User: A phenylalanine on one of the target's helices marks this site, with leucines and methionines nearby and acidic residues alongside. The target is a PIN domain nuclease from a Gammaproteobacteria bacterium, and the binder is a nanobody.

Target: MKTVVIDTNALISFLTDRNPEQQDKIASLLQDAAELRITVLIHHHVLSEFVYVLDSIYEIPKTSINAMISDLAEMPGIEFISSLDVATLLSLWPESVADYGDAMIVSASLAVKGSVIATFDKNLRKSLSRLNLNTFKMS

Starting nanobody: QVQLVESGGGLVRTGGSLRLSCAASGSISGPGSMKWYRQAPGLQREWIATIFIFGSTLYASSVEGRFTGSRENEETVYLYLNNLEPEDTAVYYCEVRDPTTGEKYWGQGTQVTVSS

Predicted structure:
């Protein structure tokens, strides 16, 4: 069974209507998780960034954000993780991965053998390529 | 007080289609996610779909590709049942979560019967 780590932008694209094309692609990924064909991992840092963006930028009420995360947590095939490997993180950031949040995601994925990252972020995909790490092909 | 009303059920032949609706009324300001469940006689209640606040939807494998959920507005969602089979015969329920308290509310259900 494939294990997929998603980033903050992927989570935002699924749970909001800002980008219908991205929303559909992540919905297909999470549908695979709901059918137990894959496992999707959501790192704690991703939740922190998600809450900040929805609260501070989209001005969505905190109770609605809580409901969004709560409903997601009830879905089959979705797991929340909180791993922190400081040595790996600091070996990646900022030289290999310029964005700290991205480096957290890469570090979390490296801690899970065989996992791949699903992201729409061009900079993160370039960083993964330079590190010889595969991305998940979203269809 | 929140009330949920499901409607749109009925008798349909195999291969037919129905549109179920779920309308929330009461004191909830903008309902959160709305979920569809069904319960066939003698079986446990089965999750079918979750329609998230901004309209994205996930489905149980038993209905994926045949059922489509959509959100009309903050208070009303639909479930389009296509290519119905006798195994889809059940009472269909919707559930809403109060975004403030986390409490879940259920409707009375709407009967769907699919004949051969």
């Amino acid at each position: 069974m494939k294990t997929v780590v998603i980033d903050t932008n992927a989570l935002i694209s699924f749970l909001t209507d800002r980008n219908p094309e991205q929303q559909d692609k992540i919905a297909s990924l999470l549908q695979d998780a709901a059918e137990l064909r894959i496992t999707v991992l959501i790192h704690h840092h991703v939740l922190s960034e998600f809450v900040y963006v929805l609260d501070s930028i989209y001005e969505i009420p905190k109770t609605s954000i809580n409901a969004m995360i709560s409903d997601l947590a009830e879905m089959p095939g979705i797991e929340f993780i909180s791993s922190l490997d400081v040595a790996t993180l600091l070996s990646l950031w900022p030289e290999s991965v310029a964005d700290y949040g991205d480096a957290m995601i890469v570090s979390a994925s490296l801690a899970v053998k065989g996992s791949v990252i699903a992201t729409f972020d061009k900079n993160l995909r370039k960083s993964l390529s330079r590190l010889n790490l595969n991305t998940f092909k979203m269809s | 007080q929140v009330q949920l009303v499901e409607s749109g059920g009925g008798l349909v032949r195999t291969g037919g289609s129905l549109r179920l609706s779920c309308a929330a009324s009461g004191s909830i300001s903008g309902p959160g996610s709305m979920k569809w469940y069904r319960q066939a006689p003698g079986l446990q209640r089965e999750w079918i779909a979750t329609i998230f606040i901004f309209g994205s939807t996930l489905y149980a494998s038993s209905v994926e590709g045949r059922f489509t959920g959509s959100r009309e507005n903050e208070e009303t969602v639909y479930l389009y049942l296509n290519n119905l089979e006798p195994e889809d015969t059940a009472v269909y329920y919707c559930e809403v979560r109060d975004p403030t308290t986390g409490e879940k509310y259920w409707g009375q259900g709407t009967q769907v019967t699919v004949s051969s």

How do they fit together?

Model: All structures and binding outcomes here are computed, not measured. Numbering runs sequentially along each chain, without an antibody scheme. The nanobody's CDR2 covers the target's Phe14, Leu15, Met68, Leu72 and Met75, while CDR1 and CDR3 meet the target's Asp71 and Glu74.

User: Taking each variant against the best design so far, does T50S+R97L+P99S impair binding?

Model: Yes, predicted binding is severely impaired. In the starting nanobody, Thr50 in CDR2 grazes the target's Met75. In CDR3, Arg97 forms salt bridges with the target's Asp71 and Glu74, and Pro99 rests on its Thr63. The variant has no reliable pose. Leucine cannot pair with acids, a plausible cost, though the three changes cannot be separated.

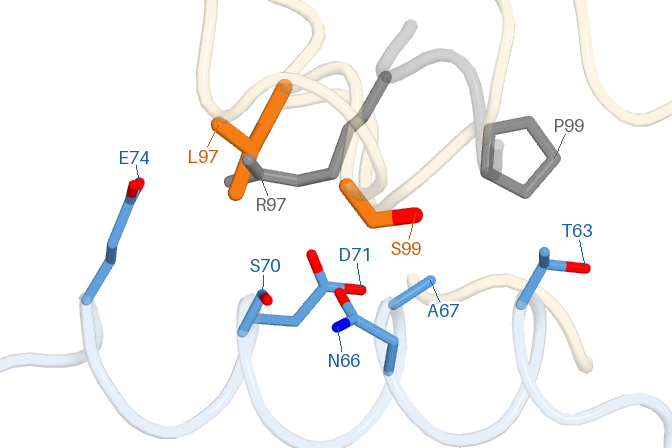
R97L and P99S near the target's Thr63, Asp71 and Glu74, with old side chains gray, new ones orange and target residues blue. Here and below, any dashes link polar atoms that lie close in one sampled model; the text counts only contacts that most of the models share.

User: Does T50L+L58W+R97Y strengthen or weaken the complex?

Model: It weakens the modelled complex greatly, leaving its arrangement uncertain. The binder's Leu58, in CDR2, lies among the target's Phe14, Leu30, Gln31 and Met75. Tryptophan may crowd that space, especially with a larger residue at 50, and tyrosine removes the charge at 97.

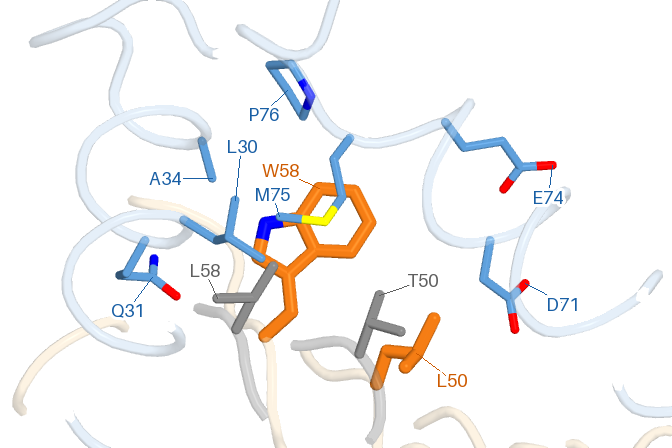
L58W and T50L near the target's Leu30, Gln31 and Met75.

User: Give a verdict on T50A+F54Y+S56K: tighter, looser or the same?

Model: About the same, by prediction, though the pose shifts. The binder's Phe54 touches the target's Thr16, Asp17, Ile60 and Met68; tyrosine keeps Met68 and hydrogen-bonds to Ser64. Its CDR2 neighbor Ser56 hydrogen-bonds to the backbone of the target's Phe14; lysine trades that for a salt bridge with Asp24. Ala50 still grazes the target's Met75, and the binder's Lys35 loses its salt bridge with Glu74. Gains and losses may cancel, and the starting design stays.

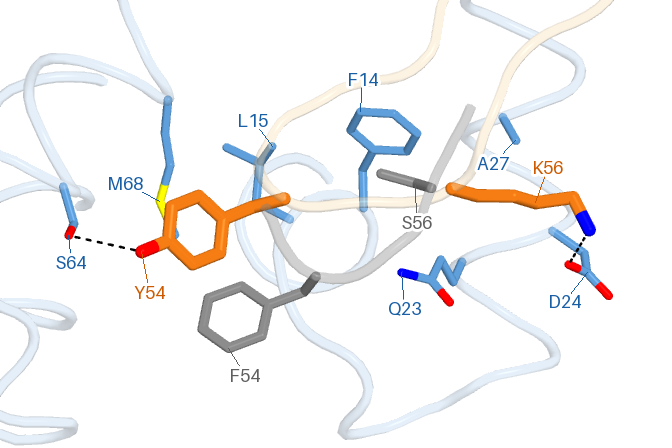
F54Y and S56K near the target's Phe14, Asp24, Ser64 and Met68.

User: Does the F52G variant bind less well than the best design so far?

Model: Yes, it is expected to bind far less well. The binder's Phe52, in CDR2, presses against the target's Phe14, Leu15, Asp71 and Leu72. Glycine leaves this mostly hydrophobic patch uncovered, and no convincing pose emerges. This single change points to the ring as an anchor.

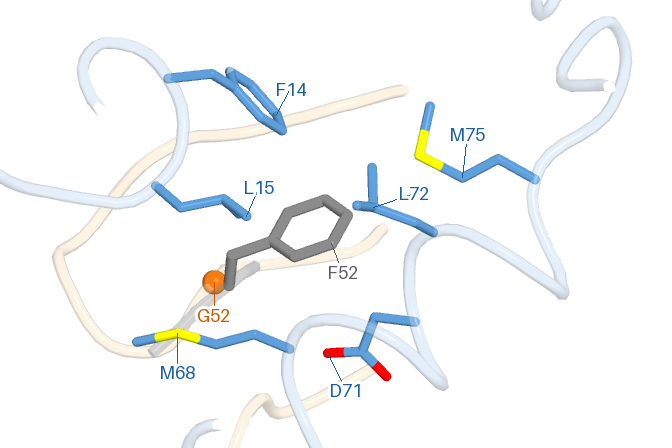
F52G near the target's Phe14, Leu15, Asp71 and Leu72.

User: Does S33A+F52T+F54L impair binding?

Model: Yes, heavily, in the prediction, and the nanobody cannot be placed with confidence. Its Ser33, in CDR1, loses the hydroxyl that bonds to the target's Asp71, and both CDR2 rings are replaced. The previous variant makes position 52 the chief suspect, without clearing the other two.

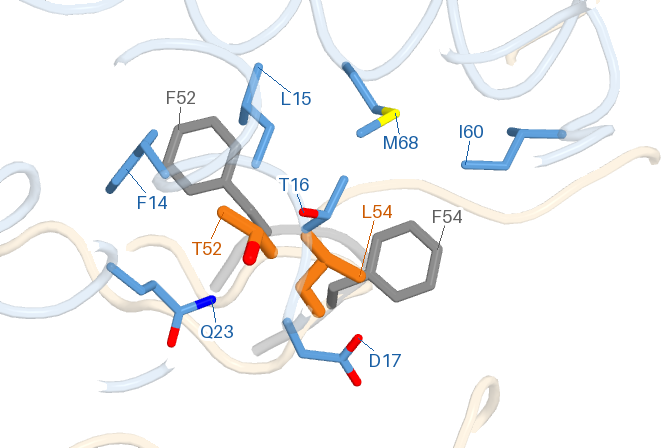
F54L and F52T, with the variant laid onto the earlier design's pose, near the target's Phe14, Leu15, Ile60 and Met68.

User: Does F54L+P99T+K104H strengthen or weaken the complex?

Model: It is predicted to strengthen it, and becomes the best design so far. The binder's Leu54 keeps only the target's Met68 from phenylalanine's contacts. Thr99 lies against the target's Ala67, where proline met Thr63. In CDR3, Lys104's salt bridge with the target's Glu74 gives way to a faint histidine contact. Elsewhere, the binder's Ser33 gains a backbone hydrogen bond to Asp71, and its Leu58 reaches Ala27. The nanobody may sit better overall, but no single change can take the credit.

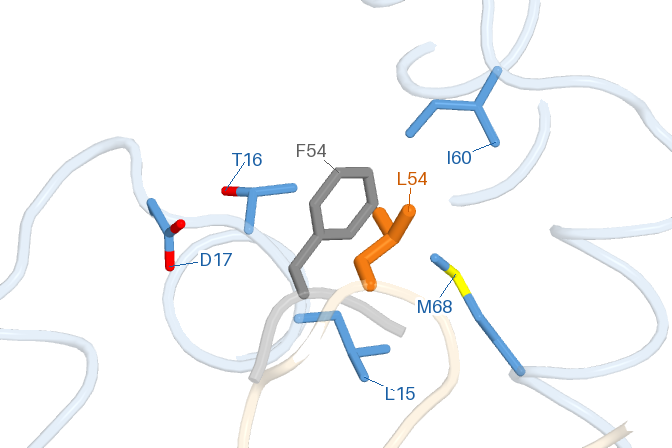
F54L near the target's Thr16, Asp17, Ile60 and Met68.

User: And T100S: tighter, looser or the same?

Model: Computed binding is about the same. Neither threonine nor serine at this CDR3 position holds a lasting contact with the target, so the lost methyl group probably matters little. The change is not kept.

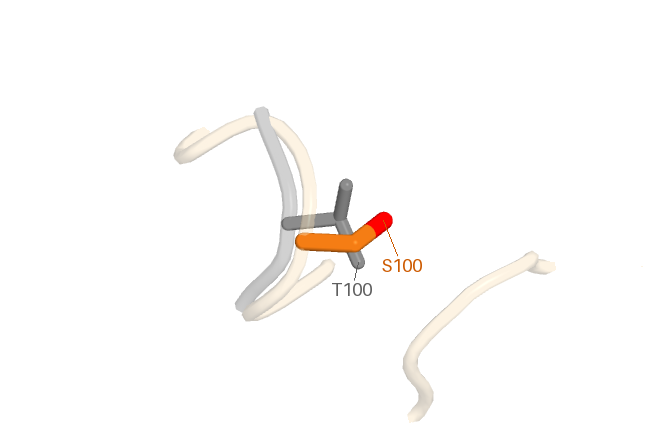
T100S, with no target residue close enough to draw.

User: Does the S33A variant bind less well?

Model: No, it is predicted to bind better, and the change is carried forward. The binder's Ser33 bonds to the target's Asp71 through both backbone and side chain. Alanine keeps the backbone bond and the packing. The contacts do not explain the gain, though the hydroxyl's bond may not repay the cost of removing its surrounding water.

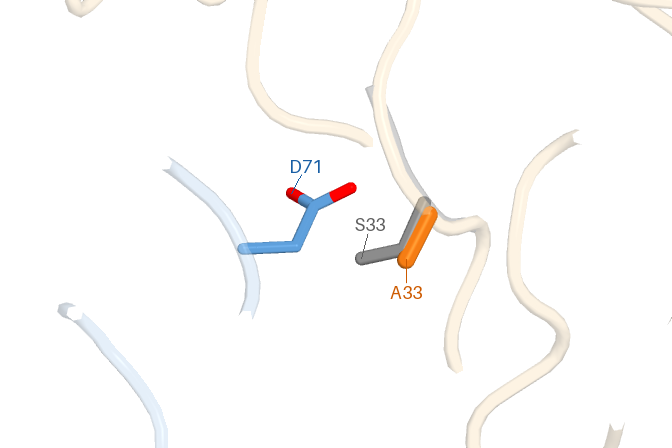
S33A beside the target's Asp71.

User: Does F52G+S56L+R97K impair binding?

Model: Yes, modelled binding falls sharply, with no dependable pose. The binder loses its ring at 52 and the Ser56 hydroxyl beside the target's Phe14, while lysine replaces the arginine paired with the target's Glu74. F52G is highly damaging alone, so this says little about the other changes.

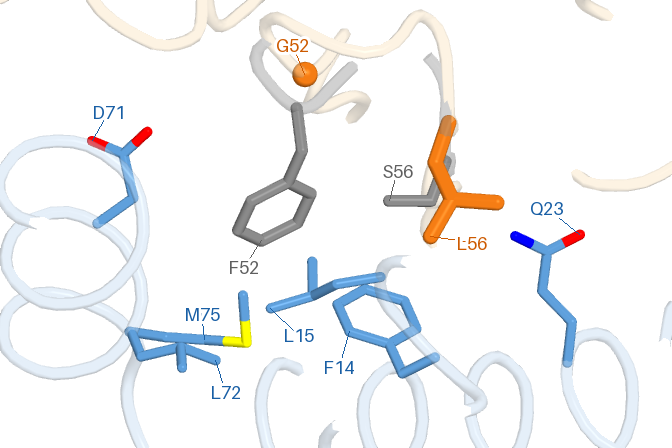
S56L and F52G near the target's Phe14, Leu15, Gln23 and Leu72.

User: Does G30S strengthen or weaken the complex?

Model: It does neither appreciably in the prediction. This CDR1 position makes no persistent contact with the target as glycine or serine, so the added hydroxyl seems to have little to offer. Glycine stays.

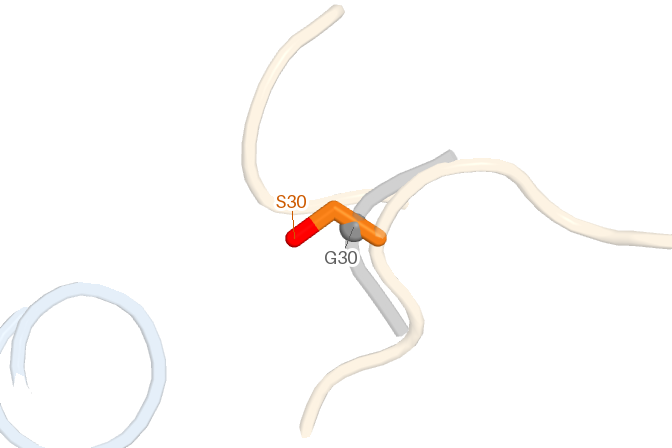
G30S, with no target residue within drawing distance.

User: What is the verdict on I53Y+R97N+T99F?

Model: Much looser, as computed. In CDR2, Tyr53 keeps isoleucine's contacts with the target's Ser64 and Met68 and adds a hydrogen bond to Ser64. The binder's Phe99 spreads over the target's Thr63, Asn66 and Ala67, where threonine touched Ala67 and Ser70. Asn97, however, offers the target's Glu74 only a neutral hydrogen bond in place of a salt bridge. The lost charge may outweigh the new contacts, though the two bulky rings could also be responsible.

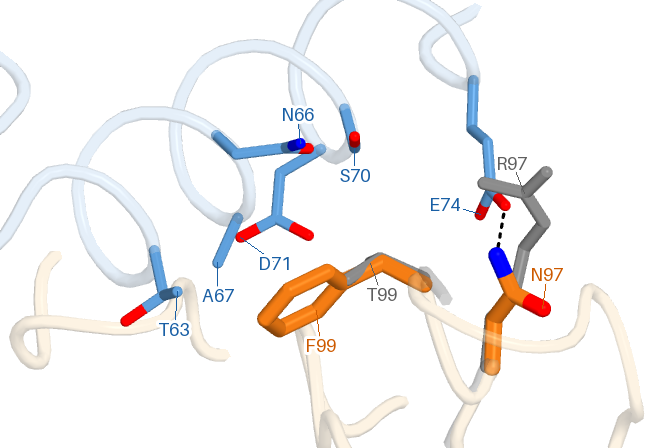
T99F and R97N near the target's Thr63, Asn66, Ala67 and Glu74.

User: Does the F52T variant bind less well than the best design so far?

Model: Yes, far less well by prediction, and its position on the target is unresolved. Threonine is short and partly polar, and probably cannot span the target's Phe14, Leu15 and Leu72 as the ring does. This change could by itself account for the result of S33A+F52T+F54L, whose other changes are both in the best design so far.

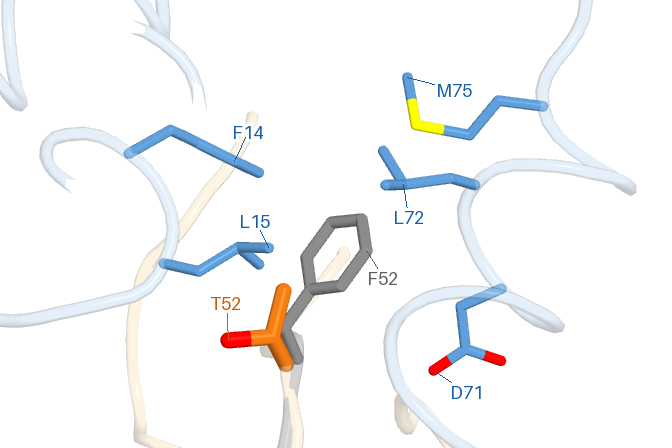
F52T near the target's Phe14, Leu15, Asp71 and Leu72.

User: Does P31L+T100S+G102S impair binding?

Model: No, it improves predicted binding, and all three changes are kept. Pro31 in CDR1 only brushes the target's Ala67, and none of the new residues, Leu31 or CDR3's Ser100 and Ser102, touches the target consistently. The differences lie elsewhere. The binder's Arg97 regains a salt bridge with Asp71 and bonds to the backbone of Ala67, its His104 hydrogen-bonds to Glu74, and its Thr99 leaves Ser70. Replacing a proline and a glycine may reshape the loops. T100S alone makes little difference, but the individual contributions here are unknown.

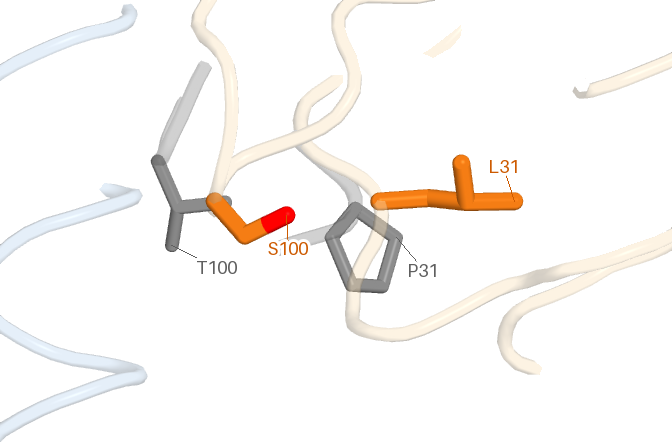
P31L and T100S, with no target residue near enough to show.

User: Does K35Y+I53Q+L58D strengthen or weaken the complex?

Model: It is expected to weaken it greatly, and no clear pose remains. The binder's Lys35, in CDR1, now only skims the target's Glu74. Gln53 puts a polar group where isoleucine meets the target's Met68, and Asp58 puts a charge where leucine meets Phe14, Ala27, Leu30 and Met75. Burying that charge is likely costly, though it is not tested alone.

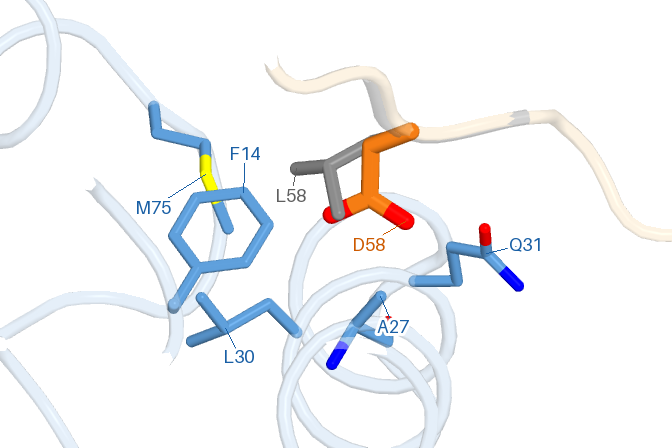
L58D, with the variant laid onto the earlier design's pose, near the target's Phe14, Leu30 and Met75.

User: Is F52T+L58I+H104Y tighter, looser or the same?

Model: Far looser in the prediction, without a trustworthy pose. The binder's Leu58 becomes a differently branched isomer, and tyrosine replaces the histidine bonded to the target's Glu74. Losing the Phe52 ring is probably enough to mask whatever those two changes do.

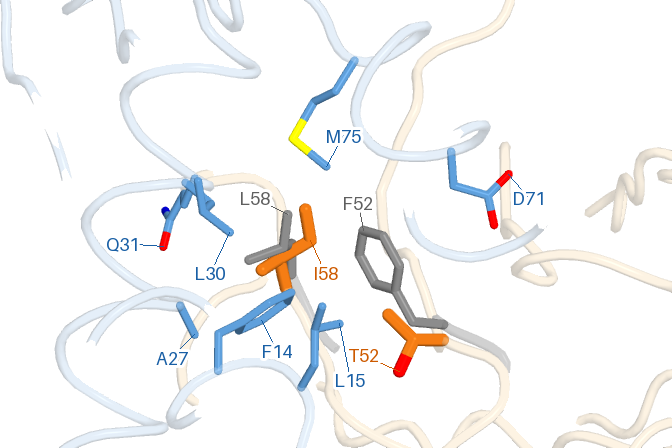
L58I and F52T near the target's Phe14, Leu15, Leu30 and Met75.

User: Does the I53V variant bind less well?

Model: No, it is predicted to bind about as well. The shorter valine loses the target's Ser64 but keeps Met68, suggesting that the Ser64 contact contributes little. Isoleucine stays.

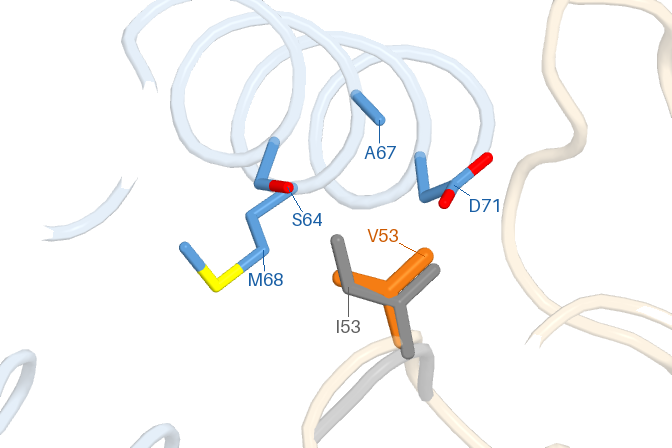
I53V near the target's Ser64 and Met68.

User: Which design is best overall?

Model: The one carrying P31L+S33A+F54L+P99T+T100S+G102S+K104H. It has a confidently modelled interface and is predicted to bind far better than the start.

Final nanobody: QVQLVESGGGLVRTGGSLRLSCAASGSISGLGAMKWYRQAPGLQREWIATIFILGSTLYASSVEGRFTGSRENEETVYLYLNNLEPEDTAVYYCEVRDTSTSEHYWGQGTQVTVSS

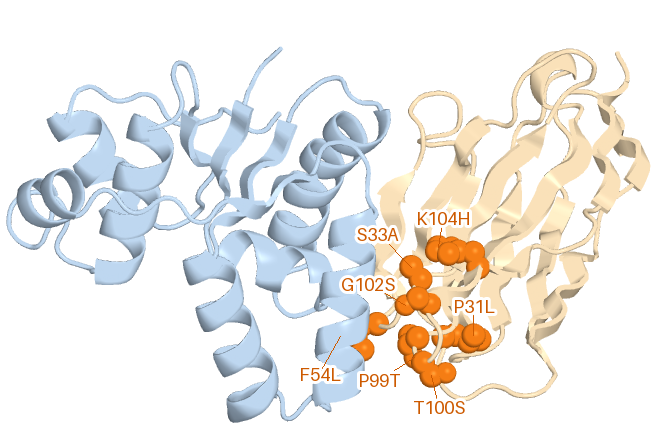
The whole final complex, with the target pale blue, the binder pale orange and side chains that differ from the start as orange spheres.

User: What does this target want from a binder?

Model: The predictions most clearly favor a large hydrophobic side chain at binder position 52, with phenylalanine covering the target's Phe14, Leu15 and Leu72. They also favor Arg97 facing the target's Asp71 and Glu74, and Leu58 against its Phe14, Leu30 and Met75, although those two are only ever changed alongside other residues.

Around this core, the favored design has alanine at 33, whose backbone bonds to the target's Asp71, and aliphatic residues at 53 and 54 on its Met68. The binder's Ser56 bonds to the backbone of Phe14, and its His104 to Glu74. Positions 30 and 100 tolerate serine.

The predictions argue most strongly against glycine or threonine at 52, and more tentatively against losing the charge at 97 or placing a bulky or acidic residue at 58.